The antibody Fv covered a surface of the CheW-like domain-containing protein from Gammaproteobacteria that was made mostly of loops, with smaller contributions from helices and a strand. All structures were computed, as was every judgement of whether a swap strengthened, weakened or preserved binding; nothing was measured.

Target sequence: MIEQNFIQKTALDVSLITLVDRTLALPSSAIVEVIHVIVPQVVGKMPRWFLGFLPWQGLRIPFVSFEGICGAGFKINNTSNILILKTITPTLQCKFIALLIQDVPMVCPITEDMVIDVVGDLSKYELENIKINEFVAKIPDIPSVEKLLVQTGVLV

Starting Fv: VH: QVHLQQSGAELLRPGTSVKMSCKASGYTFTNYYIGWTKQRPGHGLEWIGDIDPKFGFVNYNEKFKGKATLTADKSSSTAYMQFSSLTSEDSAIYYCAREPMDIYTRGVMDYWGQGTSVTVSS VL: DIILTQDELSNPVTSGESVSISCRSSKSLDDLIFNNQLNWFLQRPGQSPQLLIYLVSNRFSGVSDRFSGSGSGTDFTLEISRVKAEDVGVYYCQQDLGGLVTFGGGTKLEIK

The predicted pose of the binder on its target:
């Protein structure tokens, strides 16, 4: 009985997201779903990183390559997956965005002391380089990605 | 009649930089990427990267990150590539080419510039 | 990191013959969305590359019907029928699966 009242601060669940050239770290609570890659609704005259609109649960959500937004190459193949994220910016009408990912996310329960800041290059869409266990990952700036998508007209 | 006109040949010293241009005409500049390709004498073609002129986003071959800088000026319909810290390995012909922005036809370099010859002296 | 390998032609080609040029990919270019983004270019001596075939088998505007492309997965072929002097040059395959563009090493066509 008393021992339950002394439960230490428990781990936050962090998902490690494999991209082509980097790993992202996101709170697992931000992830709605992971699905196998499907053909999006293609729209022309858009940046290379915009893959189209994904039909998902009666919605039409923007589908993008995060490393493409950062100016790197990306890969789409039959083993690719799609990560559905909740949007953060409260004024958005669309509550979801889709990211191209290369593997099923790995969930890591972590405590604050397990996250080590590391030095490295960051794009303007990345907040920090961190290390969790043996994994180096980047914390993406999701609000900045949302602003970019609004600016290009694909997110309302 | 799509046309890509590249800047003239360059003779440069090691350790300097060069900025070359690719002026587009005969189409809507902001509707297509501009890709850049290197060709050394006796070697094949090596992709450097491309730029989205509408929004300014760049996709680089990892080999050329930090070496090449791609920019575009919408008002003059001109794309630019700058190389830094030149060495003899940078002596090559550099081509620009137009690429469709459609997701299914990306990398289809349909029209090419005439090339810019860069020679880095020793 | 996709490597395209092109074999050399063993001999100069006789005018009027047919020739096949191969391109092999280190990884399959098949996928569910962006299938077989493989293109072919000709670079004639002293000229810029020019597009011949896009998306495996589609001839670009103004390209002779003597050129045809085929293949899927890792193996692709450019066929040139009734080879002419104007076909002399280096043929490159090229892919853009996943946003990284790579070229094959080129296949030189010479006429004896």

Residues are numbered sequentially along each chain, not by an antibody convention, and binder residues are marked VH or VL. In the starting model, VH lay mainly against the target loop around K45, P47 and R48. VL reached the hydrophobic target residues V37, V39 and P40 and the loop from G73 to N78. Each variant was made from the incumbent, the best design up to that point, and compared with it.

Scoring VL L97->D suggested better binding to the target. The leucine, in CDR-L3, had only grazed target F74 and I76, and the aspartate made similarly faint contact with these and with target K75. Nearby, VL D31 gained a backbone hydrogen bond with target N78, and VL F34 replaced VL I33 against target P40. VH I103 lost its contact with target L51 and VL L100 with target G73, while VH E62 came near the like-charged target D21. An acid beside a lysine may have suited the site better than a poorly buried leucine, although no salt bridge appeared. This variant became the incumbent.

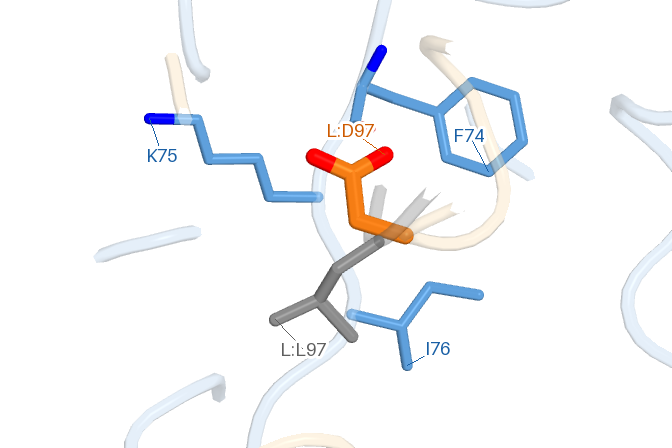
VL L97->D beside target F74, K75 and I76, with the old side chain in gray, the new one in orange and target residues in blue. Only one of the repeated predictions is pictured each time, with dashes for its possible hydrogen bonds; the discussion ignores those that don't recur across predictions.

In silico, VH M101->Y lowered affinity sharply. The methionine, in CDR-H3, had rested against target K45. The tyrosine variant could not be placed reliably on the target, so its contacts were unknown. A rigid ring may have fitted poorly where a flexible chain could follow the lysine.

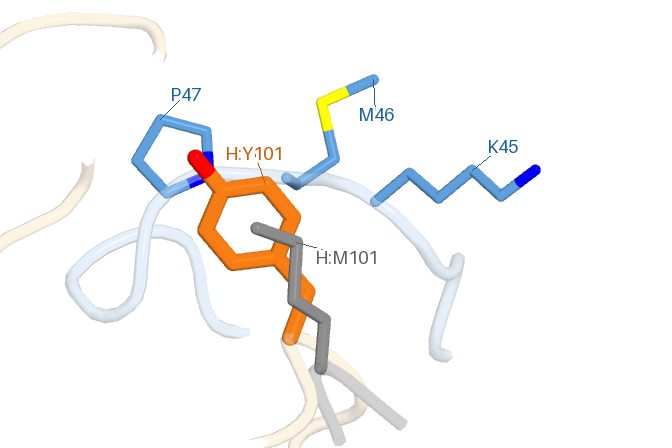
VH M101->Y with target K45, M46 and P47.

For VH M101->V, the predicted change in binding was a large decrease. Again no dependable bound arrangement emerged. Since a larger and a smaller replacement both fared badly, the site probably depended on the slender, unbranched reach of methionine toward target K45, and the incumbent kept it.

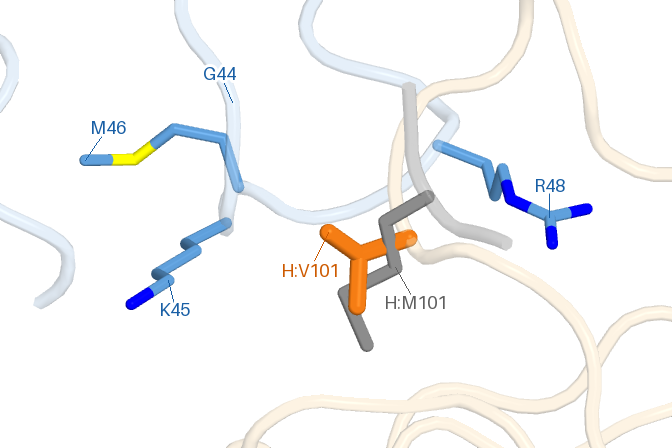
VH M101->V with target G44, K45, M46 and R48.

With VH F57->L swapped in, the Fv ended up a far weaker binder in the model. The phenylalanine, in CDR-H2, had sat against a hydrophobic patch of target P47, W49 and L148. Leucine kept the nonpolar character but left the placement of the Fv uncertain. Proline and tryptophan both pair well with flat aromatic faces, so losing the ring was a plausible cause.

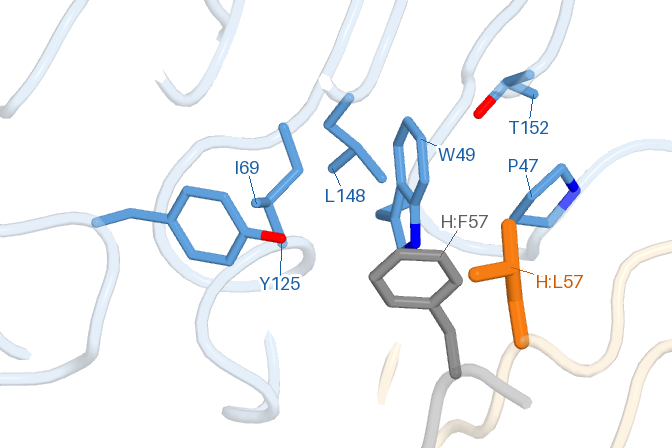
VH F57->L among target P47, W49, I69, Y125, L148 and T152.

Scoring VH F57->Y pointed to much poorer binding. Tyrosine retained the ring that had met target P47, W49 and L148, yet it too gave no trustworthy complex. Its hydroxyl may have been too bulky or too polar for the patch. Together, the two swaps suggested a need for an unsubstituted aromatic ring, and VH F57 stayed.

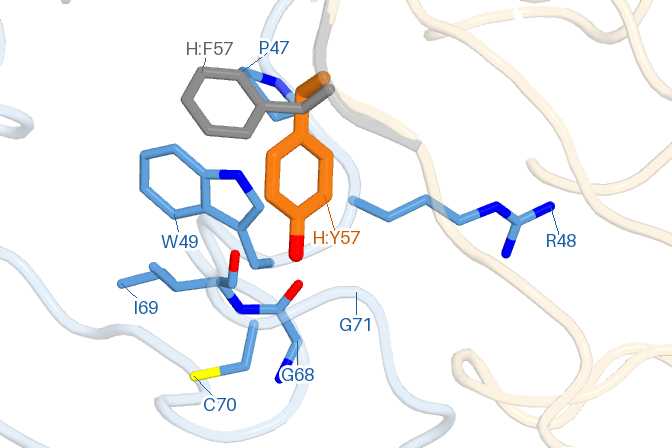
VH F57->Y, overlaid on the earlier design's pose, near target P47, R48, W49 and G68 to G71.

In silico, VL I33->L raised affinity for the target. The isoleucine, in CDR-L1, had contacted target V37, V39, I76 and N77. Leucine gave up N77, kept the hydrophobic partners and added a backbone-to-backbone hydrogen bond with I76. In the same CDR, VL K27 gained a hydrogen bond to target N77, and the backbone of VL D30 gained one to target N78. Moving the side-chain branch away from the backbone may have let the two loops align more closely. The swap was carried forward alongside VL D97.

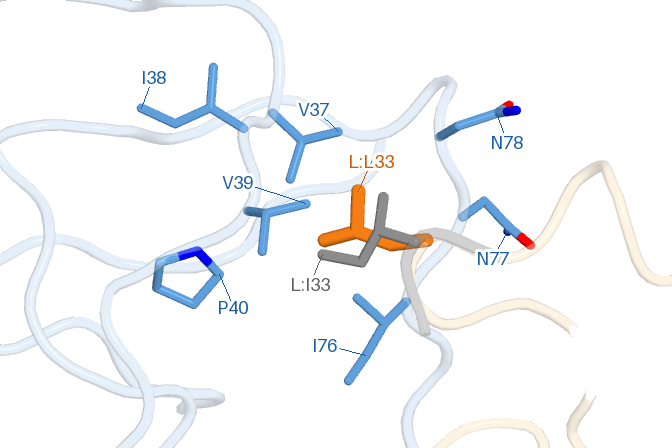
VL I33->L with target V37 to P40 and I76 to N78.

The computed effect of VH N31->D on binding was negligible. The asparagine, in CDR-H1, had leaned on target K45, and the aspartate kept that contact while adding a salt bridge. Such pairs often yield little when water competes for both charges, which may have applied here. The incumbent was unchanged.

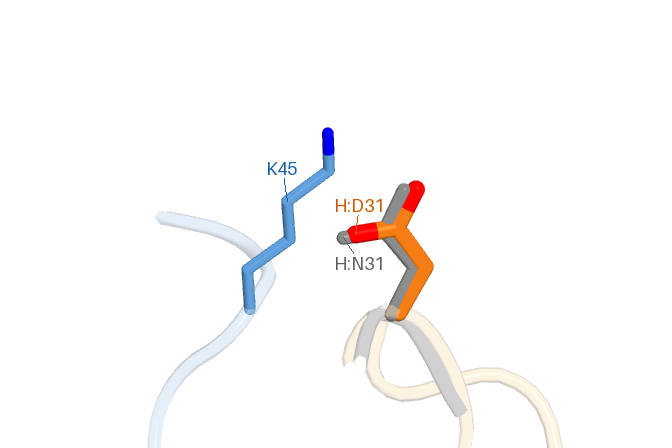
VH N31->D next to target K45.

With VL D31->E swapped in, the Fv was predicted to bind much like the incumbent. Either acid at this CDR-L1 position formed the same backbone-to-backbone hydrogen bond with target N78, which probably explained why side-chain length mattered little. A new contact between VH F55 and target M46 brought no evident net benefit, and the swap was not kept.

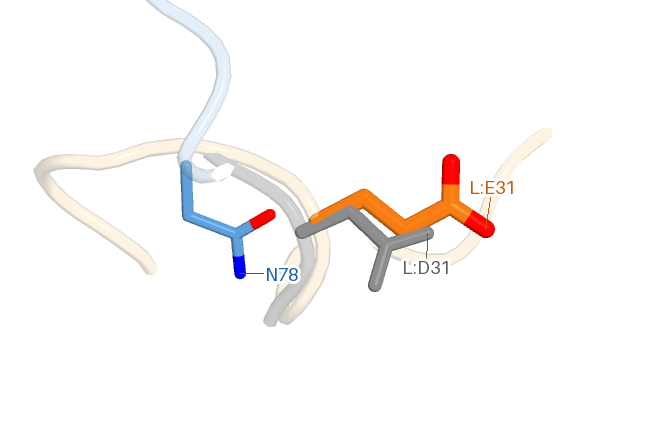
VL D31->E next to target N78.

Scoring VL D96->E suggested poorer binding. Both acids formed a salt bridge from CDR-L3 to target R48, but the surrounding contacts suffered with glutamate. Backbone hydrogen bonds from VL G98 to target R48 and from VL G99 to target F74 disappeared, as did the contact of VH D52 with target P47. The longer side chain seemed to preserve the charge pair at the cost of displacing its neighbours. Aspartate was retained.

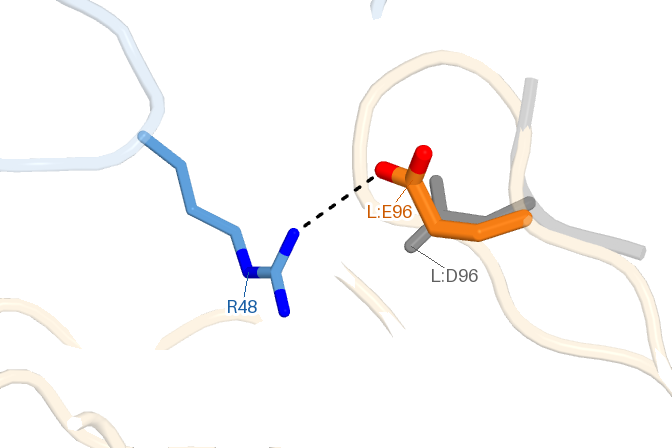
VL D96->E with target R48.

In silico, VH N31->E left affinity about where it was. Like aspartate before it, glutamate preserved the contact with target K45 and added a salt bridge. Neither length of acid gave a clear gain, which suggested that pairing this charge was worth little, and VH N31 remained.

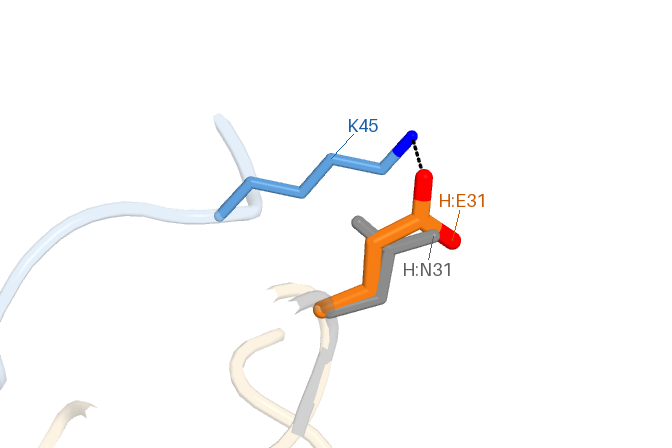
VH N31->E beside target K45.

For VL F34->E, the prediction was a steep fall in binding. The phenylalanine, in CDR-L1, had lain against target I76, whereas the glutamate variant had no well-defined position on the target. The swap removed a large nonpolar surface and would have put a charge among hydrophobic residues, either of which could have been responsible. It was discarded.

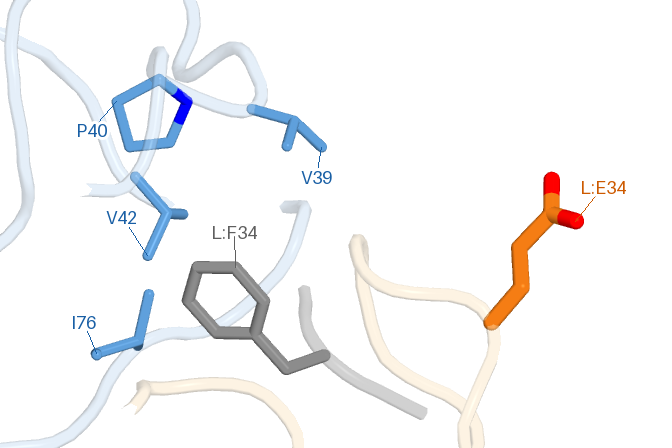
VL F34->E, overlaid on the earlier design's pose, with target V39, P40, V42 and I76.

With VL G99->S swapped in, the Fv became a much stronger predicted binder. The glycine, in CDR-L3, had met target F74 through a hydrogen bond between their backbones. Serine also hydrogen-bonded to that backbone and packed against F74 as well. A small side chain may have filled a gap while making the loop less flexible, although the contacts alone did not fully explain so large a gain. This variant, carrying VL L33, D97 and S99, became the incumbent.

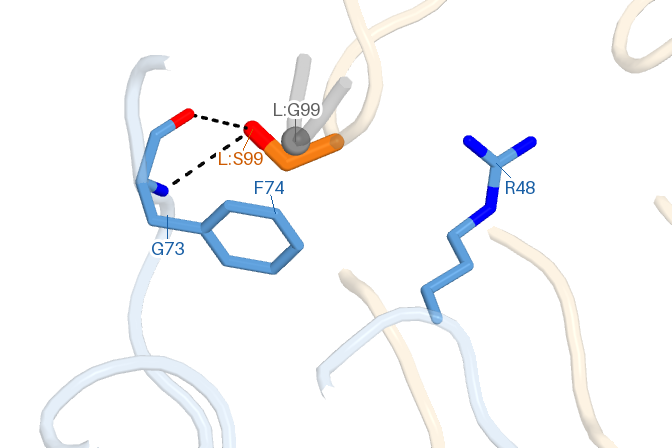
VL G99->S with target R48, G73 and F74.

Scoring VL L32->F indicated far poorer binding. The leucine, in CDR-L1, had merely brushed target I76, N77 and N78, while the phenylalanine pressed against target V37, I38, V39, I76 and N77. VL D31 gained contact with target N77, and VL L33 exchanged target V37 for P40. However, VL D30 and D31 both lost their backbone hydrogen bonds to target N78. The ring apparently won its extra packing by disturbing the alignment of the loop, and the incumbent stood.

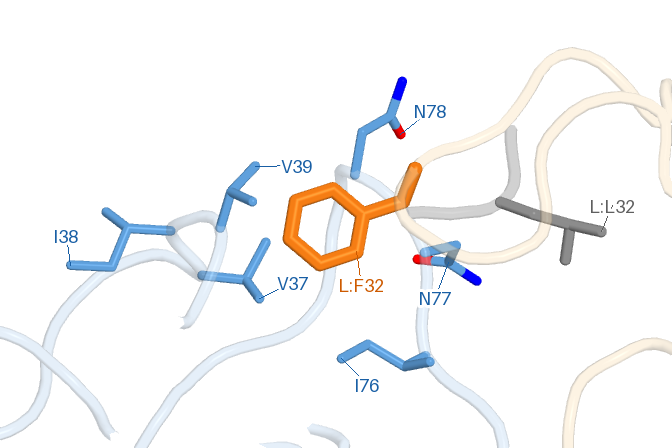
VL L32->F with target V37 to V39 and I76 to N78.

In silico, VL D96->A lowered affinity. Alanine made no persistent contact with the target, so the salt bridge to target R48 was gone, along with the backbone hydrogen bond from VL G98 to that arginine. VH M101 gained a backbone hydrogen bond with target K45 and contact with target M46, but these did not compensate. Taken with the glutamate result, this implied that both the charge and the short reach of aspartate mattered. The swap was rejected.

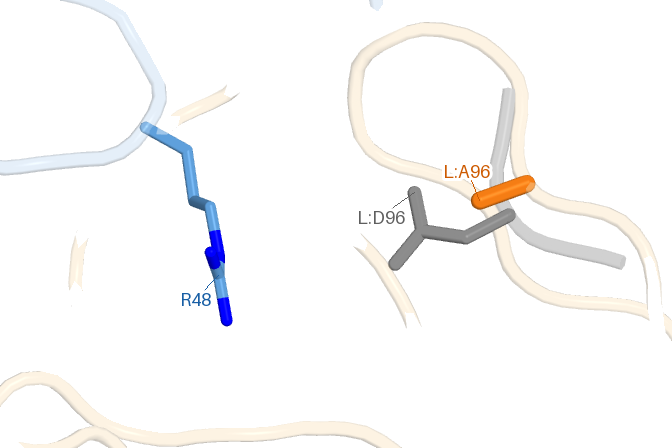
VL D96->A beside target R48.

The best design overall combined VL L97->D, I33->L and G99->S with an unchanged VH. It was predicted to bind far better than the starting Fv, and its interface was modelled with confidence.

Final Fv: VH: QVHLQQSGAELLRPGTSVKMSCKASGYTFTNYYIGWTKQRPGHGLEWIGDIDPKFGFVNYNEKFKGKATLTADKSSSTAYMQFSSLTSEDSAIYYCAREPMDIYTRGVMDYWGQGTSVTVSS VL: DIILTQDELSNPVTSGESVSISCRSSKSLDDLLFNNQLNWFLQRPGQSPQLLIYLVSNRFSGVSDRFSGSGSGTDFTLEISRVKAEDVGVYYCQQDDGSLVTFGGGTKLEIK

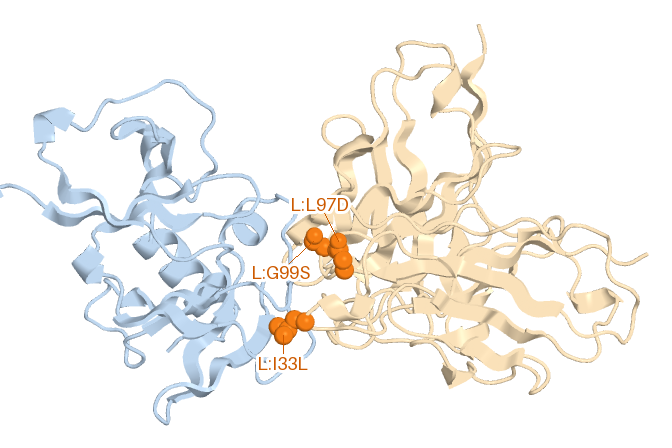
The whole final complex, with the target in pale blue, the binder in pale orange and the side chains that differ from the start as orange spheres.

The predictions favored a binder that surrounded target R48 with acids, namely VH D50, VH E99 and VL D96, with aspartate preferred at the last. They also favored well-fitted nonpolar side chains: phenylalanine at VH 57 against target P47, W49 and L148, methionine at VH 101 along target K45, and phenylalanine at VL 34 against target P40, V42 and I76. Along target F74 to N78, they rewarded leucine at VL 33, a small serine at VL 99 and aspartate at VL 97, in a setting rich in backbone hydrogen bonds.

VH 31 and VL 31 tolerated the acids tried without benefiting. The changes to avoid were a charge at VL 34, a bulky ring at VL 32, a longer or uncharged side chain at VL 96, and even seemingly mild replacements of VH F57 or M101. Added packing or an added salt bridge did not by itself improve predicted binding, and the variants that lost existing backbone hydrogen bonds without replacing them locally fared worse.